A site lined with greasy side chains and interrupted by charged ones poses a double problem: a binder must shield the nonpolar surface from water without leaving buried charges unpaired. Such was the largely helical site on a MarR family transcriptional regulator from Sebaldella termitidis, the target of a 67-residue minibinder. All structures and binding changes here were computed, not measured.

Target sequence: MLFINRNRYVMFAIKSLTLQLKRLLDESAANIEKDMTGIQAGIIAYINISSETGEVFQKDIEEEFNIRRSTATGILNSLEKNDMLKRESVSYDKRLKKLVLTEKSNLFCKKIRETLIADEKKLTENLTAEEIEFFLKIIAKMMKNIMY

Starting binder sequence: MSVEKFEAIAKKKGGLSKDDKLLILYLFLQKALNMASSSSSSSSSSSKEMEEMMKIVEELQKEIAEQ

Backbone model:
């Protein structure tokens, strides 16, 4: 009875559920790799995906996650300290360092895929298919009300 | 930007695998949850991103149901 009965405004209920979803995903990441935060896990996922089509640099992280350089530096330093990524020189400019995931990070990404399925099941447990469909209808209506 | 990367990866690989789709969805969720209220910088591309995410989720649901 924590949130819904006290939060008569839909906006507060939505914010409360969003915060709990964030905690769920963060806990799942931390269970796989100690002290892993959600933004760190997202950055690792981004590098894994983006490395398929090119080299990834710190600037790409700043832009994709809309974070300041100092914040990105701290996050990347922590990930490197924990052996999740390495910085490697590129041949065409020795001042540039690309971000390269370690095997530990590739294993992390494999496990994250599995936990995403489990987390969705946990979020929707005790809900019927009808309840889920109705909830999604309500969400779509509210989105339409506040989108142009 | 993420949509362009999905398309580039799909073109290079001849389609997105189930594993690719799961990690892309995870990235989208983590970005949304950590960039919460203040980050509207991707708003001009967000409807295209949402459309592509809906396609990815539909494909995942079908593939998971086949397990």
């Amino acid at each position: 009875m924590l949130f819904i009965n006290r939060n008569r405004y839909v906006m507060f209920a939505i914010k409360s559920l969003t915060l709990q979803l964030k905690r769920l995903l963060d806990e799942s990441a931390a269970n796989i790799e100690k002290d892993m935060t959600g933004i760190q896990a997202g950055i690792i996922a981004y590098i894994n995906i983006s490395s398929e089509t090119g080299e990834v640099f710190q600037k790409d992280i700043e832009e994709e996650f809309n974070i300041r350089r100092s914040t990105a530096t701290g996050i990347l330093n922590s990930l490197e300290k924990n052996d999740m990524l390495k910085r490697e020189s590129v041949s065409y400019d020795k001042r540039l360092k690309k971000l390269v995931l370690t095997e530990k990070s590739n294993l992390f990404c494999k496990k994250i895929r599995e936990t995403l399925i489990a987390d969705e099941k946990k979020l929707t447990e005790n809900l019927t298919a009808e309840e889920i469909e109705f909830f999604l209808k309500i969400i779509a209506k509210m989105m339409k009300n506040i989108m142009y | 930007m993420s949509v362009e990367k999905f398309e580039a990866i799909a073109k290079k690989k001849g389609g997105l695998s189930k594993d690719d789709k799961l990690l892309i969805l995870y990235l989208f969720l983590q970005k949304a949850l950590n960039m919460a209220s203040s980050s509207s910088s991707s708003s001009s591309s967000s409807s295209k991103e949402m459309e592509e995410m809906m396609k990815i989720v539909e494909e995942l649901q079908k593939e998971i149901a086949e397990q």

Each round mutated the baseline, meaning the best binder so far.

Round 1 put glutamine in place of Ser47, in the binder's third helix, and the model said this strengthened the interface. Serine had made no lasting contact, and glutamine only grazed target Met147. Binder Met54 also settled against Met147, while contacts with target Leu21 and Leu116 were lost, so any benefit may have been indirect. Gln47 joined the baseline.

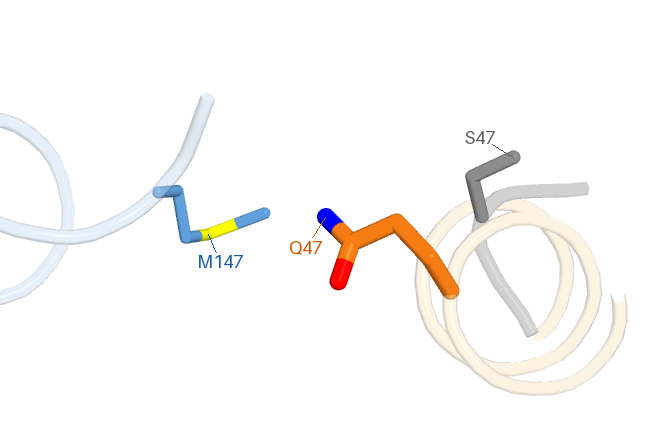
Glutamine (orange) in place of Ser47 (gray) near target Met147 (blue), with the old binder laid onto the new pose. In every panel, a dashed line is a polar contact in that particular model; the text goes by what most predictions agree on, which may be fewer bonds.

In round 2, alanine in place of Leu23, in the second helix, was predicted to be detrimental to binding. Leucine had nestled among target Ala45, Asn48, Ile49, Cys109 and Arg113, whereas alanine reached only Ile49 and Arg113. A lone methyl group probably left this pocket underfilled, and the baseline kept its leucine.

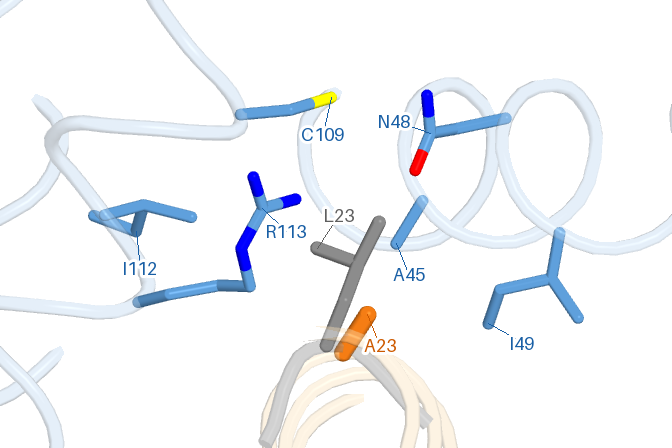
Alanine in place of Leu23, with target Ala45, Asn48, Ile49, Cys109, Ile112 and Arg113.

Round 3 brought phenylalanine in place of both Leu27 and Asn34, in the second helix, which improved predicted binding. Phe27 kept leucine's contacts with target Tyr46, Ile49 and Phe65 and added Glu64. Phe34 gave up asparagine's hydrogen bond to the backbone of target Phe65, but lay against Ile67 as well as Ile39. The rings plausibly buried more nonpolar surface, though neither could be credited alone. Both were carried forward.

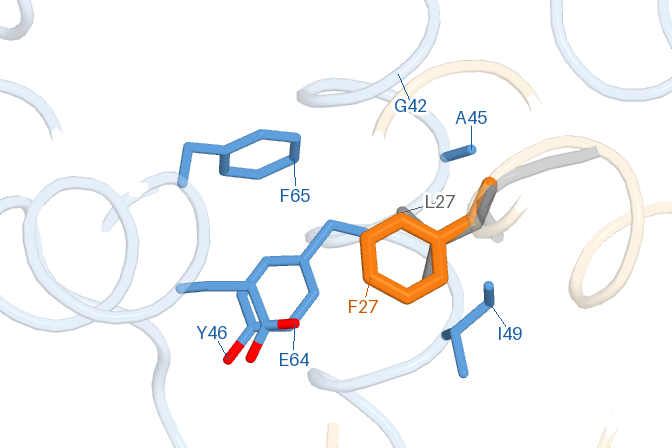
Phenylalanine in place of Leu27, with target Tyr46, Ile49, Glu64 and Phe65.

The round 4 variant, with glutamate in place of Ala8 and methionine in place of Glu51, was predicted to engage the target far less strongly than the baseline. In the first helix, Glu8 rested on target Thr53, which alanine had only brushed. In the third, Met51 lost glutamate's faint contact with target Met147. These small changes did not explain so large a drop, and the pair was discarded.

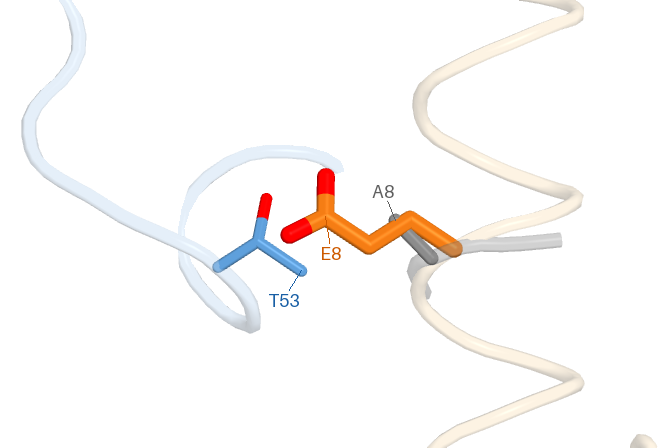
Glutamate in place of Ala8, beside target Thr53.

Round 5 tried leucine in place of Lys21 and methionine in place of Glu51, and as I read the prediction, it was a loss for binding. Position 21, in the second helix, had no stable target contact with either side chain. Met51 did settle on target Met147 this time, but binder Gln30 and Leu33 lost their respective contacts with target Leu25 and Leu21. Neither mutation was kept.

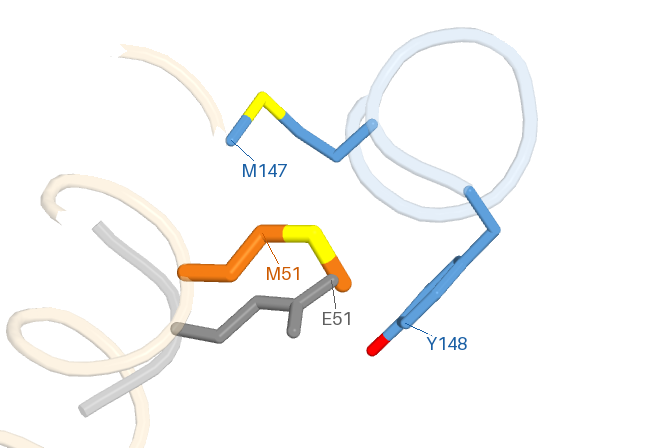
Methionine in place of Glu51, with target Met147 and Tyr148.

In round 6, alanine in place of Phe27 and asparagine in place of Phe34 greatly weakened the modelled interface. Ala27 touched target Ala45 and Tyr46 but could not reach Ile49, Glu64 or Phe65, while Asn34 held target Ile39 and lost Ile67. This supported the inference that the two positions, taken together, benefited from nonpolar bulk. Both rings stayed.

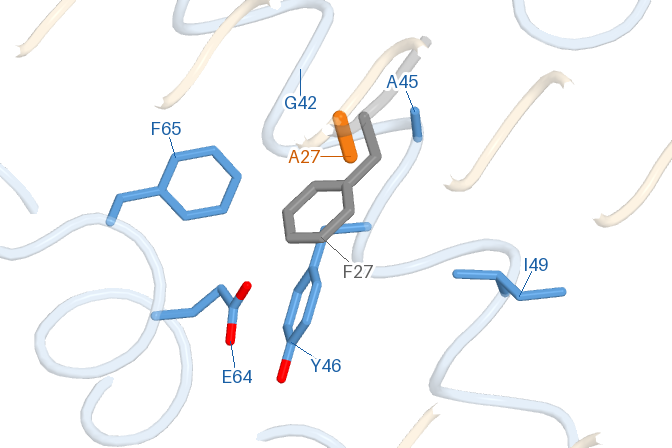
Alanine in place of Phe27, with target Ala45, Tyr46, Ile49, Glu64 and Phe65.

Applied to the third helix in round 7, leucine in place of Glu49 and methionine in place of Glu51 were predicted to be highly detrimental. Glu49 had sat near the like charge of target Glu64, so removing it might have relieved repulsion. Yet neither new side chain found a steady partner, and binder Lys31 stopped packing against Glu64. The baseline stood.

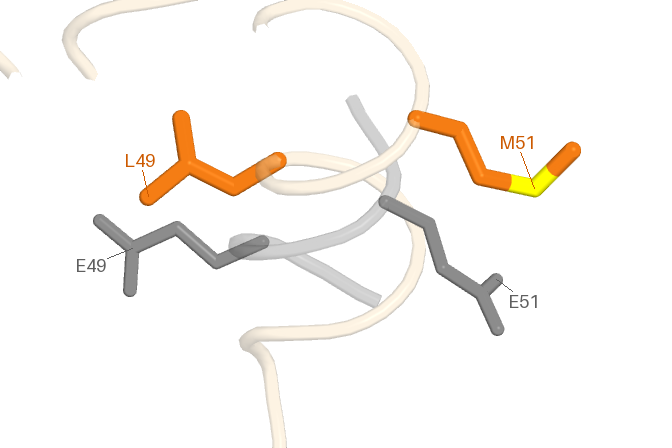
Leucine in place of Glu49 and methionine in place of Glu51, with the old binder laid onto the new pose and no target residue close enough to draw.

Round 8 took glutamate in place of Ala8 by itself, which left predicted binding about the same. Glu8 again leaned on target Thr53, while binder Lys5 lost its hydrogen bonds to target Tyr46 and Ser50. The mutation was not adopted, but its neutrality pointed to Met51 as the likelier cause of the loss in round 4.

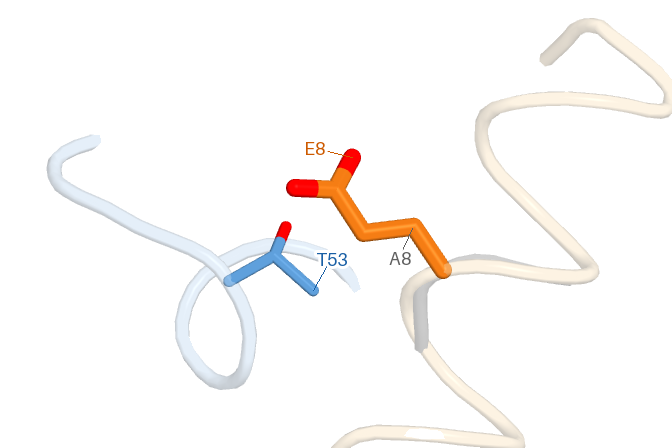
Glutamate in place of Ala8, with target Thr53.

The round 9 variant, with arginine in place of Tyr26 and phenylalanine in place of Leu33, both in the second helix, was computed to bind far less strongly than the baseline. Tyrosine had covered target Ala41, Ile112 and Leu116. Arginine kept only Ile112 of these, adding a salt bridge to target Asp119 and hydrogen bonds to Thr115 and the Leu25 backbone. Phe33 retained leucine's partners and added target Thr18. The polar bonds may not have repaid the lost aromatic packing, or Phe33 may have crowded its site. Both were dropped.

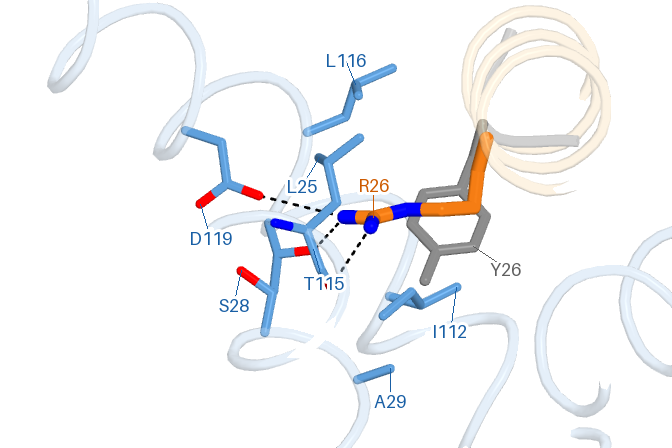
Arginine in place of Tyr26, with target Leu25, Ile112, Thr115, Leu116 and Asp119.

Round 10 put leucine in place of both Lys13 and Met54, and to my eye the prediction made it a non-event. In the first helix, Leu13 still touched target Glu52 but lacked lysine's salt bridge. In the third, Leu54 kept target Met147 and let go of Met143. Neither lost interaction seemed essential, and the baseline was unchanged.

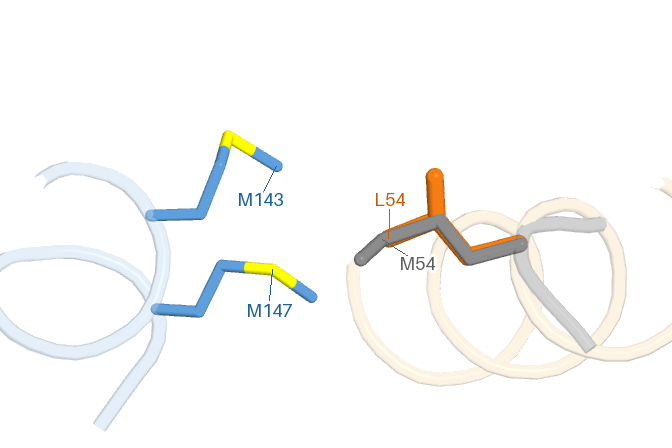
Leucine in place of Met54, with target Met143 and Met147.

For tyrosine in place of Lys12 and methionine in place of Lys31, in round 11, the model reported a much weaker interface. Tyr12 rested on target Thr53, which lysine had hardly reached. Met31, in the second helix, still lay against target Glu64 and Phe65, but lost lysine's salt bridge to Glu64 and its hydrogen bond to that residue's backbone. The binder also shifted on the target. Lys31 may have anchored it, although a role for Tyr12 could not be excluded. The pair was rejected.

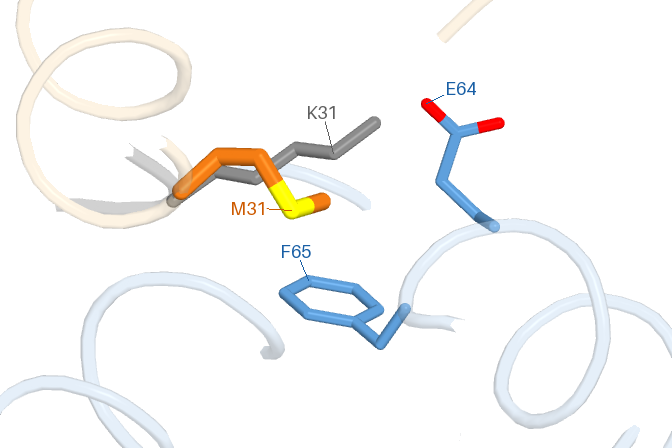
Methionine in place of Lys31, with target Glu64 and Phe65.

In round 12, glutamate in place of Ser37, late in the second helix, was predicted to be neutral for binding. Serine had skimmed target Lys22, and glutamate packed against it without forming a salt bridge, while binder Gln30 lost touch with target Leu25. Bringing opposite charges together was apparently not enough, and Ser37 remained.

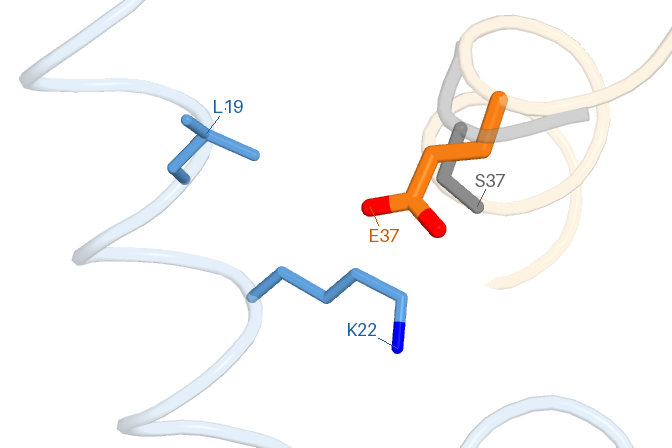
Glutamate in place of Ser37, with target Leu19 and Lys22.

Round 13 isolated methionine in place of Glu51, which sharply worsened predicted binding and was not kept. Locally, only a glancing contact with target Met147 disappeared. Farther away, binder Phe27 parted from target Ile49, and binder Lys5 lost its hydrogen bond to target Ser50. Glu51 may have helped maintain the binder's shape or placement, but its own contacts did not account for the effect.

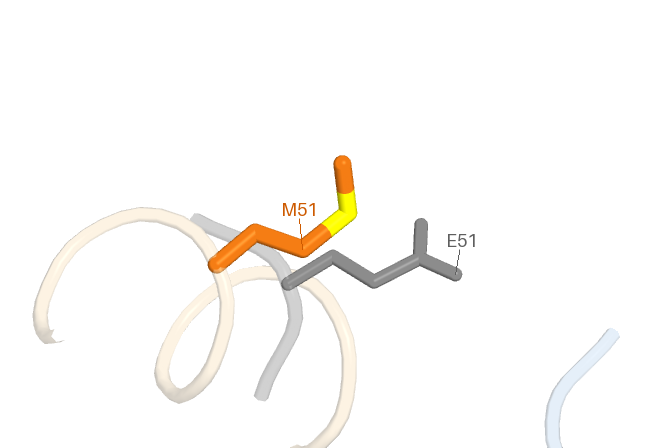
Methionine in place of Glu51, with the old binder laid onto the new pose and no target residue near enough to draw.

The round 14 variant, with alanine in place of Lys12 and glycine in place of Ser39, was predicted to engage the target more strongly than the baseline. Ala12, like lysine, only brushed target Glu52 and Thr53, and loop position 39 had no steady contact before or after, so the contacts offered no explanation. Alanine favors helices and glycine allows unusual loop geometry, and either might have helped. Both entered the baseline.

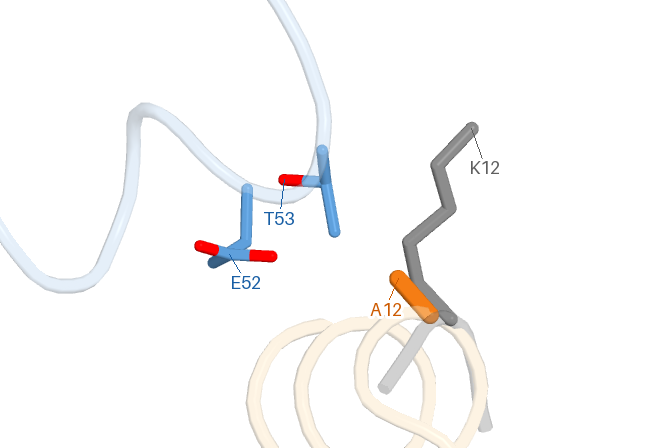
Alanine in place of Lys12, with target Glu52 and Thr53.

Round 15 restored serine in place of Gln47, and as I saw it, this made little difference to predicted binding. The light touch on target Met147 vanished at no evident cost, suggesting that glutamine's earlier benefit depended on the surrounding sequence. The baseline retained Gln47.

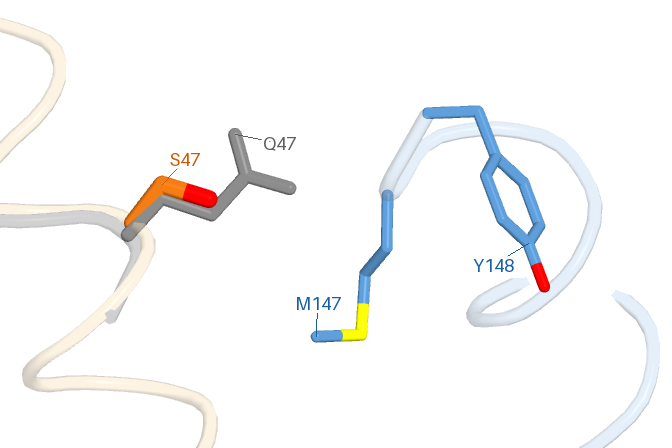
Serine in place of Gln47, with target Met147 and Tyr148.

In round 16, arginine in place of Asp19 and methionine in place of Leu33, both in the second helix, weakened the modelled interface severely. Aspartate had rested against target Arg113, and arginine set a like charge beside it, although a backbone hydrogen bond formed. Met33 kept target Lys22 and gained Thr18 and Leu21, but lost Leu25. Repulsion, altered packing or both could have been responsible, and neither mutation was retained.

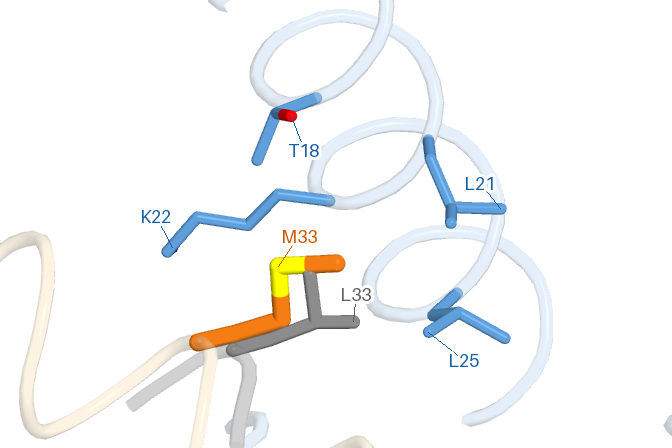
Methionine in place of Leu33, with target Thr18, Leu21, Lys22 and Leu25.

The best design overall came from round 14 and carried Ala12, Phe27, Phe34, Gly39 and Gln47. It was predicted to bind far better than the start, with a confidently modelled interface.

Final binder sequence: MSVEKFEAIAKAKGGLSKDDKLLILYFFLQKALFMASSGSSSSSSSQKEMEEMMKIVEELQKEIAEQ

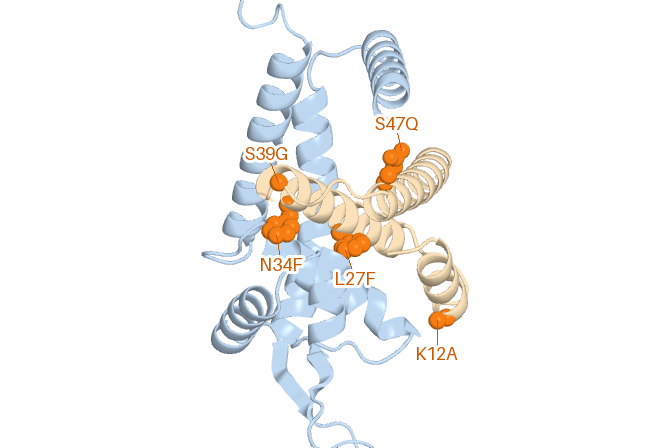
The final complex, with the target pale blue, the binder pale orange and the side chains that differ from the start as orange spheres.

The predictions favored a binder whose second helix carried the interface with large nonpolar side chains. That meant leucine at 23 in the pocket around target Ala45, Ile49 and Cys109, and aromatic rings at 27 and 34, tested only together, against target Tyr46 and Phe65 and against Ile39 and Ile67, respectively. Paired mutations also argued, less directly, for keeping binder Tyr26 on target Ile112 and Leu116, binder Leu33 on target Leu25, and complementary charges, with binder Lys31 at target Glu64 and binder Asp19 near target Arg113.

At the binder's edges, the predictions favored small residues at 12 and 39 as a pair and tolerated the changes tried at 8, 13, 37 and 54. They disfavored shrinking the central nonpolar side chains and, more tentatively, placing arginine at 19 or 26. They also disfavored every variant with methionine in place of Glu51, even though that glutamate scarcely met the target.